Designing a minibinder against a Panicoideae GDSL esterase/lipase

This site posed a mixed chemical problem: a strand whose backbone needed hydrogen-bond partners lay between greasy helical surfaces fringed with charge. An 80-residue minibinder had to satisfy that backbone while fitting side chains against the surfaces on either side. All structures and outcomes were computed rather than measured, with the effect of each change inferred from a prediction of the interface.

The target, a GDSL esterase/lipase from Panicoideae (possibly one domain of it): MMPKVVSELASVVSELQDIGVSKVMVNTLQPFGCSAWQARRRNYESCNDDGNALSDKHNTELRDRLGDDDDDVMLLDLNSVFMDMVAPRQEGSTLAAQFTERLRPCCEGVGDDGYCGLDQQFTLCDRPDQYFYWDDFYPTHAGWRAVMRILQGPIMAFLGISNLNHF

The starting binder: MKELDFEELMSLPPEEAAERIKREAEENGYALLEFRIGDKRVAVIVVGDVAAVFPDPDPEVYAEEFARLLENLVEVRNKN

Backbone model:
Amino acid sequence: MMPKVVSELASVVSELQDIGVSKVMVNTLQPFGCSAWQARRRNYESCNDDGNALSDKHNTELRDRLGDDDDDVMLLDLNSVFMDMVAPRQEGSTLAAQFTERLRPCCEGVGDDGYCGLDQQFTLCDRPDQYFYWDDFYPTHAGWRAVMRILQGPIMAFLGISNLNHF
Amino acid sequence: MKELDFEELMSLPPEEAAERIKREAEENGYALLEFRIGDKRVAVIVVGDVAAVFPDPDPEVYAEEFARLLENLVEVRNKN
């Protein structure tokens, strides 16, 4: 199952190159055990190591398949950036400090069966910019901007851009 | 924003697929393609001659933030 997924992603990269895409970036999987969905079962106090092992396995296979073979293909380590934001090695990034809620989502399901958007079975926070997650799985706009800020350096290096003073 | 079916596009001749993607990117600032691996949806975001593959079924916010970053970077590279 997992080898088939990575094999298909590699095919997608090859097909993009065949139509003239000169640089391809492939995101690693977010840490599944540090999703708001997994953390909810732990009162948003910690990640689930077993859940993270699943995403880690995929990401290991992805690196083995795509990691070093082509200068025009790069892995974007979304997994590590998310971990730095939500599973603290105590303020690993100044950008992570803006989020007072790193695992609890702004749009939170109520009870065992509730989820964001389900009629009367969710709540919304007052200050979305202080939450890394919007819902069970996806960051807020502020969360994504912080992620992109961290990824900017690796992307610049990959594209051959060494100095951007106006960023 | 209009999502394009990746598998349908890749069934076309490469030049035609590239033109379809280029046209979408010119209209929207980026092209958003999707495909499926089993039950998982995967997104491809194309800005200029650069693409990102995002393994997530709800790519809109990622695509907007990524495309904004990429448009600035590609523009700077082309000037140098």
């Amino acid at each position: 199952m997992m080898p088939k997924v990575v094999s298909e992603l590699a095919s997608v990269v090859s097909e993009l190159q065949d139509i003239g895409v000169s640089k391809v970036m492939v995101n690693t999987l977010q840490p599944f055990g540090c999703s708001a969905w997994q953390a909810r079962r732990r009162n948003y106090e910690s990640c689930n190591d077993d859940g993270n092992a699943l995403s880690d396995k995929h990401n290991t296979e992805l690196r083995d398949r795509l990691g070093d073979d082509d200068d025009d293909v790069m892995l974007l380590d979304l997994n590590s950036v998310f971990m730095d934001m939500v599973a603290p090695r105590q303020e690993g990034s100044t950008l992570a400090a803006q989020f007072t809620e790193r695992l609890r989502p702004c749009c939170e399901g109520v009870g065992d069966d509730g989820y964001c958007g389900l009629d009367q079975q969710f709540t919304l926070c007052d200050r979305p910019d202080q939450y890394f997650y919007w819902d069970d799985f996806y960051p807020t706009h502020a969360g994504w901007r912080a992620v992109m800020r961290i990824l900017q350096g690796p992307i610049m290096a990959f594209l051959g851009i060494s100095n951007l003073n106006h960023f | 924003m209009k999502e394009l079916d990746f598998e349908e596009l890749m069934s076309l001749p490469p030049e035609e697929a590239a033109e379809r993607i280029k046209r979408e990117a010119e209209e929207n600032g980026y092209a958003l393609l999707e495909f499926r691996i089993g039950d998982k949806r995967v997104a491809v975001i194309v800005v200029g001659d650069v693409a990102a593959v995002f393994p997530d079924p709800d790519p809109e916010v990622y695509a907007e933030e990524f495309a904004r970053l990429l448009e600035n970077l590609v523009e700077v590279r082309n000037k140098n």

Initially, the binder's third strand paired with target K23, M25 and N27. Its first helix and first two strands covered the target helix running from V5 to I19, and its third helix lay along target H141 to I161. Each candidate was compared with the baseline, the best design up to that point, and every change refers to the binder.

1. A52H was predicted to impair binding severely. The third-strand alanine had only grazed target M25 and N27. Histidine rested against M25, but neighboring binder V53 lost a backbone hydrogen bond to target N27, suggesting that the bulky ring disturbed the strand pairing.

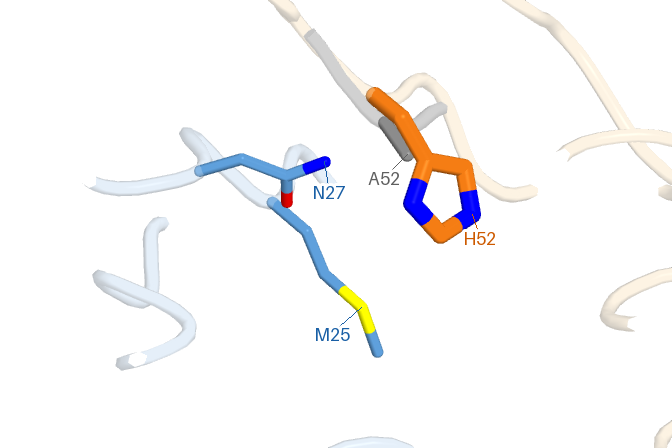
A52H beside target M25 and N27, with the old side chain in gray, the new one in orange and target residues in blue. Each close-up shows one of several predicted models, with close polar atoms joined by dashes; only those that persist from model to model count as bonds in the text.

2. With M10H, V61S, E65R and V76E, the modelled interface deteriorated. In the third helix, S61 gave up valine's contacts with target H141 and W144, while R65 hydrogen-bonded to H141 but forfeited the salt bridge to target R145. H10 hydrogen-bonded to target E15 and left I19; position 76 stayed peripheral. The new polar bonds may not have repaid the lost packing and charge pairing.

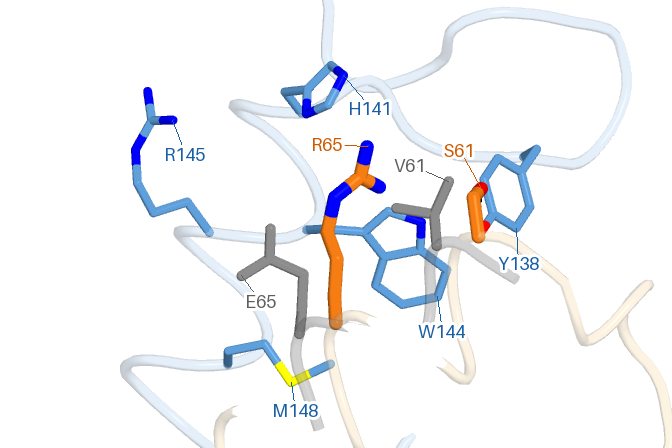
E65R and V61S with target Y138, H141, W144, R145 and M148.

3. A18E left predicted binding essentially unchanged. Alanine and glutamate alike merely brushed target I19 from the second helix, so the charge was probably accommodated at the rim.

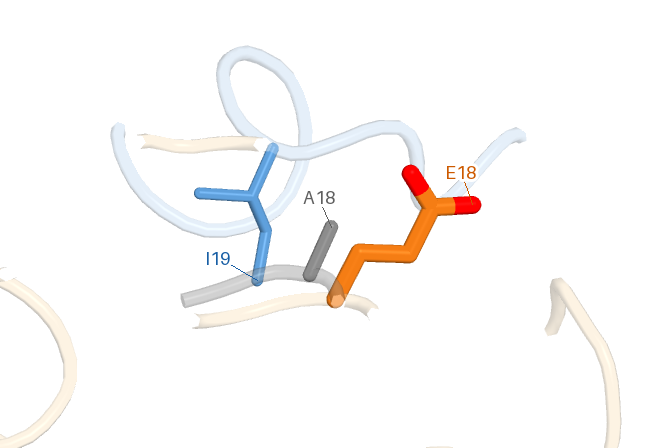
A18E near target I19.

4. The calculation strongly disfavored L70S. This third-helix leucine had only skimmed target I155 and L159, yet with serine, which made no stable contact, binder F54 also lost target L78 and W144. The leucine may have supported the hydrophobic packing that positioned the helix and strand together.

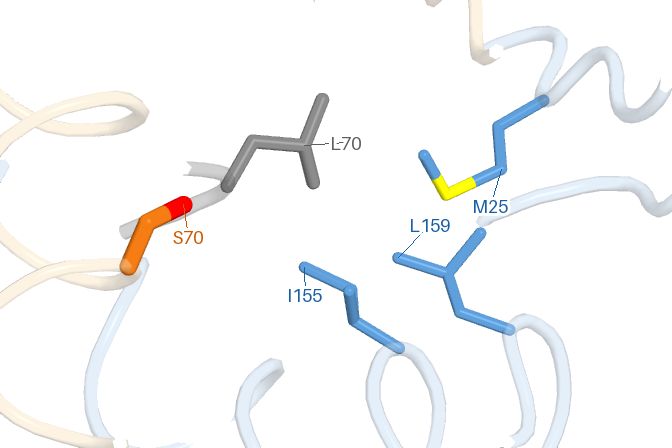
L70S with target M25, I155 and L159.

5. Predicted binding was much weaker with M10V, K40R, V44N and Y62R, and the binder shifted. N44, in the second strand, lost target L16. R62, in the third helix, lost tyrosine's hydrogen bond to target N27 and its packing against W144 and M148. V10 kept only target E15, and position 40 remained unengaged. Putting polar groups at hydrophobic contacts was a plausible cause, though no change was isolated.

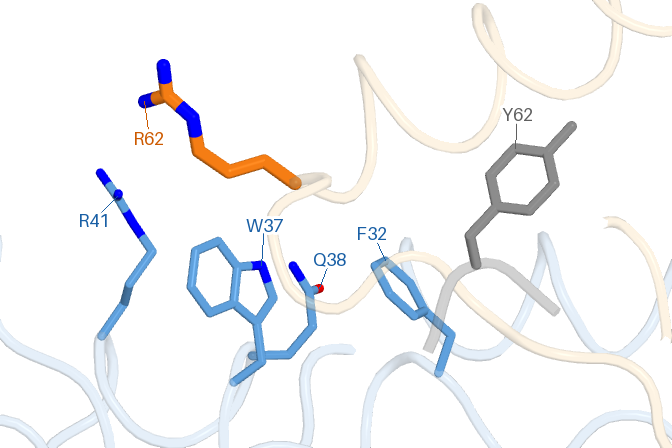
Y62R, with the old binder laid onto the new pose, alongside target F32, W37, Q38 and R41.

6. D56K, L69H, L70P and R77K were predicted to diminish binding sharply. The pose moved, and loop residue K56 still touched target Y138 but lacked aspartate's hydrogen bond. H69 lost target Q152 and K77 lost I161. Proline at 70, unable to donate a backbone hydrogen bond, may have distorted the third helix.

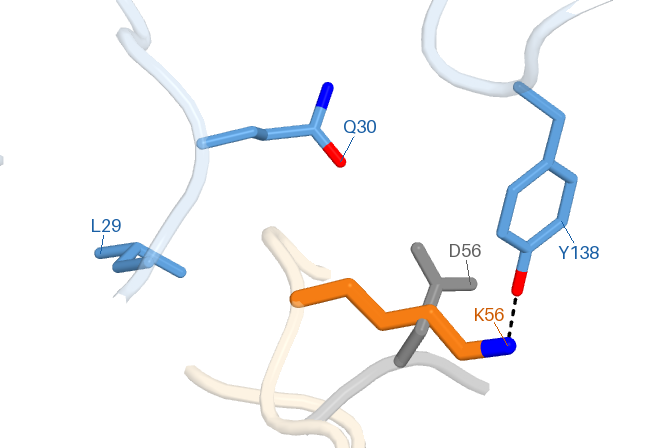
D56K with target L29, Q30 and Y138.

7. F35L improved the modelled interface and became the baseline. Leucine in the first strand touched target V12, just as phenylalanine had. The contacts did not explain the gain, although a smaller aliphatic group may have fitted more easily.

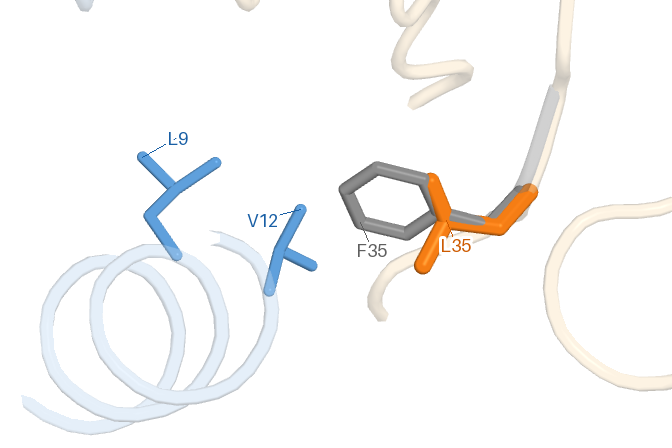
F35L beside target L9 and V12.

8. V53N, Y62H, E65Q and L73I were heavily disfavored by the calculation, which could not place the binder reliably. In the baseline, V53 had paired with target M25 and N27 and touched V26, Y62 had engaged N27, W144 and M148, E65 had formed a salt bridge with R145, and L73 had met Q152, M156 and I161. Asparagine, a poor strand former, may have undermined the central pairing, but the new contacts could not be assessed.

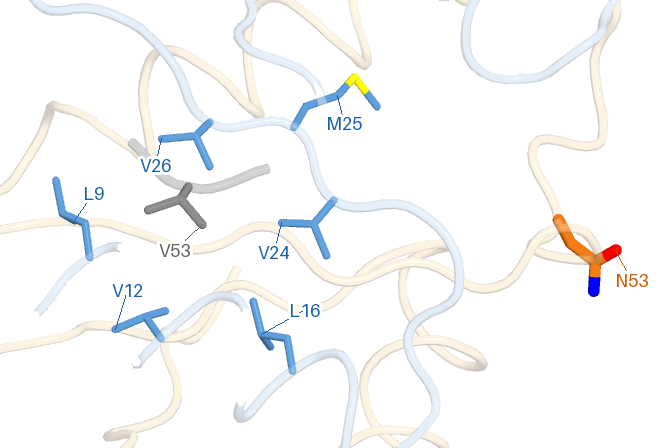
V53N, with the variant laid onto the earlier design's pose, among target L9, V12, L16, V24, M25 and V26.

9. Together, P55I, V61K, L69Y and N72K were predicted to boost binding, and all were carried forward with F35L. Proline at the end of the third strand had touched target L29; isoleucine reached L9 and made a backbone hydrogen bond to N27, although binder V53 lost one to that residue. Y69 kept target M148 and exchanged Q152 for the nonpolar I155. K61 moved from target H141 and W144 to Y138, while K72 stayed clear. A freed backbone NH and a broader aromatic surface could each have helped, but the credit belonged to the set.

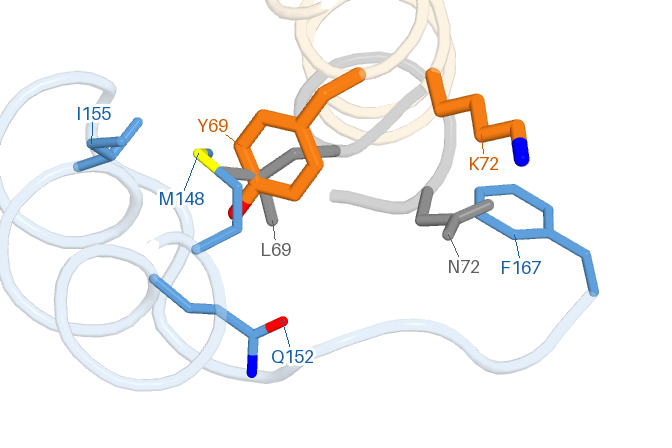
L69Y and N72K with target M148, Q152, I155 and F167.

10. With A51L, the modelled interface deteriorated markedly. Leucine preserved alanine's backbone bonds to target K23 and M25 and added contacts with L16, V21 and V24, but binder V53 lost target V12. The larger side chain probably crowded the paired strand, despite its suitably greasy surroundings.

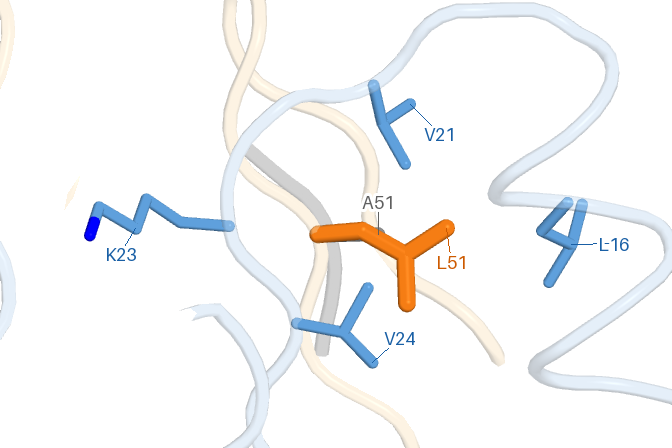
A51L among target L16, V21, K23 and V24.

11. I21L, I37Q, G38D and I55S weakened predicted binding. In the first strand, Q37 retained target E8 but lost V5 and L9. S55 kept the backbone bond to target N27 while also losing L9. Loop residue D38 gained a salt bridge to target K4 but sat near the like-charged E8, and L21 settled against I19. Uncovering the hydrophobic patch around L9 seemed the likeliest cost.

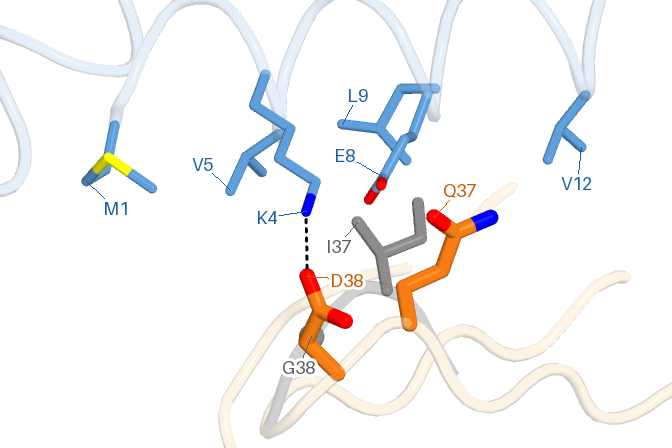
I37Q and G38D with target M1, K4, V5, E8, L9 and V12.

12. A51W was predicted to impair binding greatly. The indole reached target L16, I19 and V21, and the backbone bonds at 51 survived. However, binder F6 lost target L16 and binder D49 lost a backbone pairing with S22. As with leucine, added bulk here appeared to displace neighboring contacts.

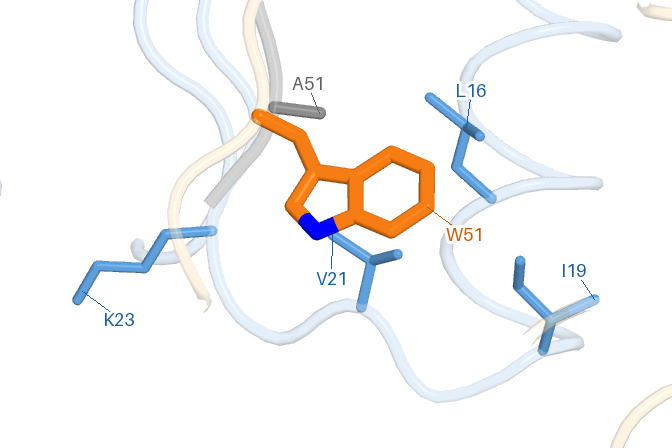
A51W among target L16, I19, V21 and K23.

13. L73V made no appreciable difference to the modelled interface and was not kept. The shorter third-helix side chain only brushed target L159 and I161, which leucine had contacted fully. Binder K61 gained a salt bridge to target D135 and binder Y69 reached Q152, perhaps compensating.

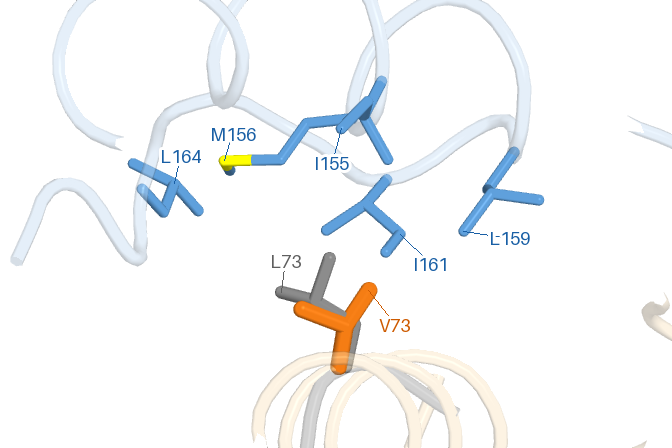
L73V with target I155, M156, L159, I161 and L164.

14. The calculation strongly disfavored A18I, A51E, F54I and L73Q. The binder shifted, with E51 pairing to target S22 and K23 instead of K23 and M25. I54 touched target M25 in place of N27 and L76, Q73 lost L159 and I161, and I18 stayed on I19. A larger, charged residue at 51 may have pushed the strand out of register, though the other changes could also have contributed.

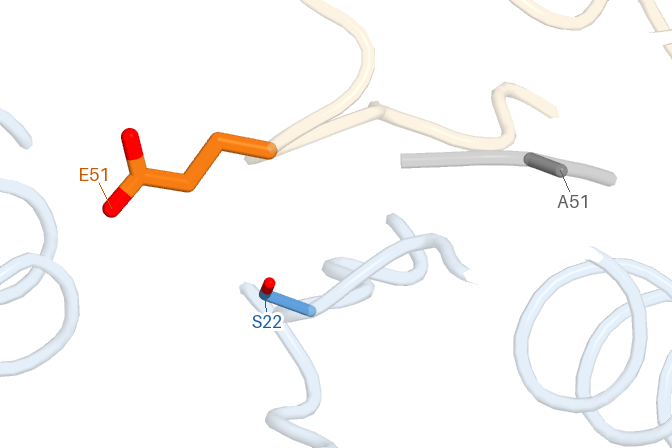
A51E near target S22, with the old binder laid onto the new pose.

15. Predicted binding was about the same with I21L, and the baseline stood. Leucine in the second helix met target I19 more fully than isoleucine had, without evident benefit. This suggested that the other changes had caused the decline in candidate 11.

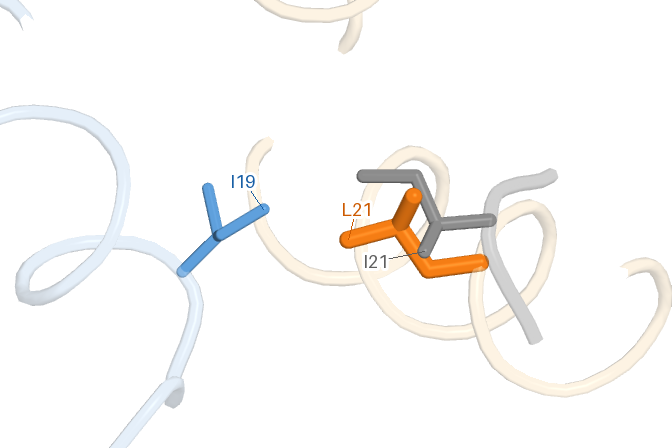
I21L beside target I19.

16. M10L, D49E, E65D and R77T were predicted to diminish binding. In the loop before the third strand, E49 kept the backbone bonds but lost aspartate's side-chain hydrogen bond and packing with target S22, perhaps because it was too long. L10 lost target I19. D65 retained target W144 and added a hydrogen bond to Y138, while T77 stayed on I161.

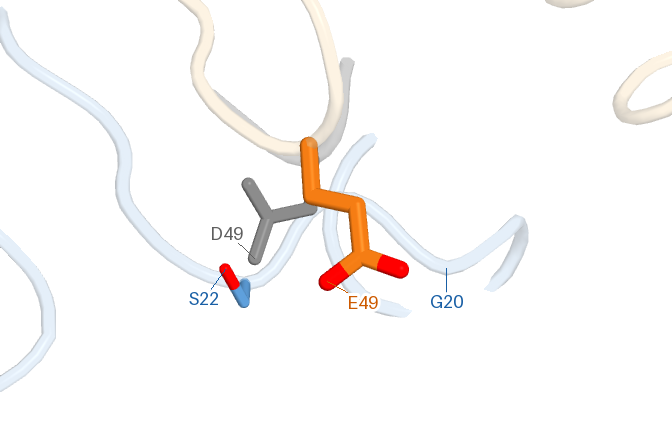
D49E near target G20 and S22.

17. The modelled interface deteriorated with I55P, K61V, E65R and L73V. Proline touched target L9, N27 and L29 but could not donate isoleucine's backbone hydrogen bond to N27, although binder V53 regained its own. V61 lost target Y138, R65 stayed against W144, and V73 made only glancing contacts. Since L73V alone had been neutral, the reversions at 55 and 61 or the charge reversal at 65 were likelier causes.

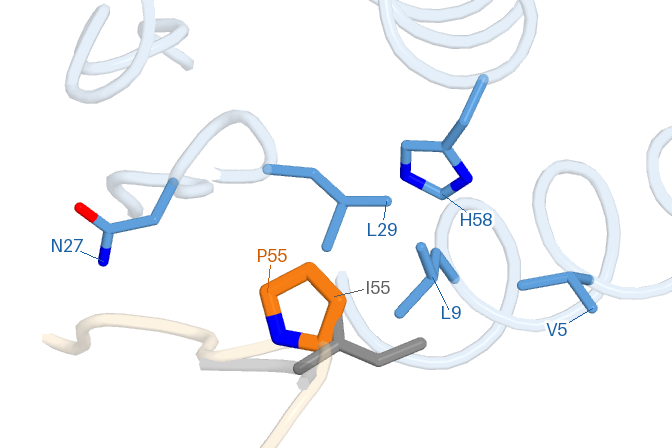
I55P with target V5, L9, N27, L29 and H58.

18. V44W, D49S, P57A and Y69T made predicted binding far weaker. W44 lost target L16, S49 lost the hydrogen bonds to S22 and K23, and loop residue A57 lost Q30 and F137. T69 kept target M148 but not I155. Tryptophan may have been too large for valine's place, but losses this widespread could not be assigned to one change.

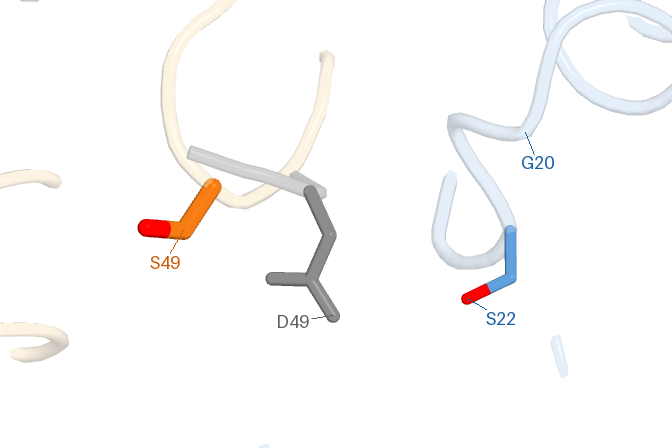
D49S near target G20 and S22.

The best design overall was candidate 9, carrying F35L, P55I, V61K, L69Y and N72K. Its interface was confidently modelled, and its predicted binding was much stronger than that of the starting binder.

The final binder: MKELDFEELMSLPPEEAAERIKREAEENGYALLELRIGDKRVAVIVVGDVAAVFIDPDPEKYAEEFARYLEKLVEVRNKN

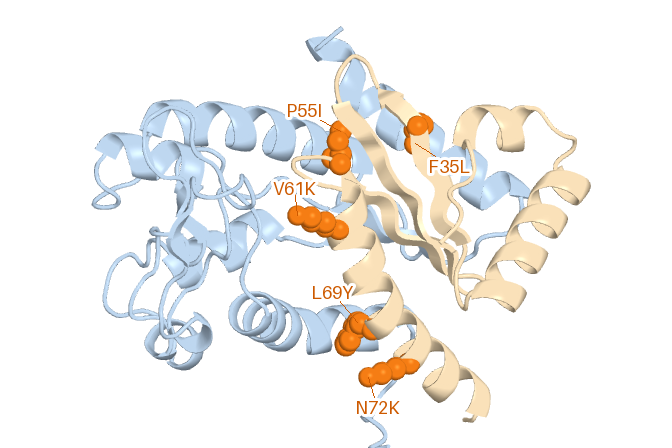
The final complex, with the target in pale blue, the binder in pale orange and the side chains that differ from the start as orange spheres.

At the center of this site, the predictions favored a binder strand paired with target S22 to N27. Alanine suited binder positions 51 and 52, where the larger residues tried were heavily disfavored. Evidence from combined changes also supported aspartate at 49, valine at 53, phenylalanine at 54 and isoleucine, with its free backbone NH, at 55.

On one flank, the favored design covered target V5, L9, V12 and L16 with the nonpolar binder residues F6, I37, V42 and V44, and leucine was preferred to phenylalanine at 35. On the other, binder Y62, F66 and Y69 spread aromatic rings across target Y138, W144, M148 and I155, while binder L70 lay against target M25. Binder positions 18, 21 and 73 tolerated the single changes tried.

The predictions argued against crowding the paired strand, replacing L70 with serine or proline, and trading hydrophobic cover for polar groups, even when those groups added a hydrogen bond or salt bridge.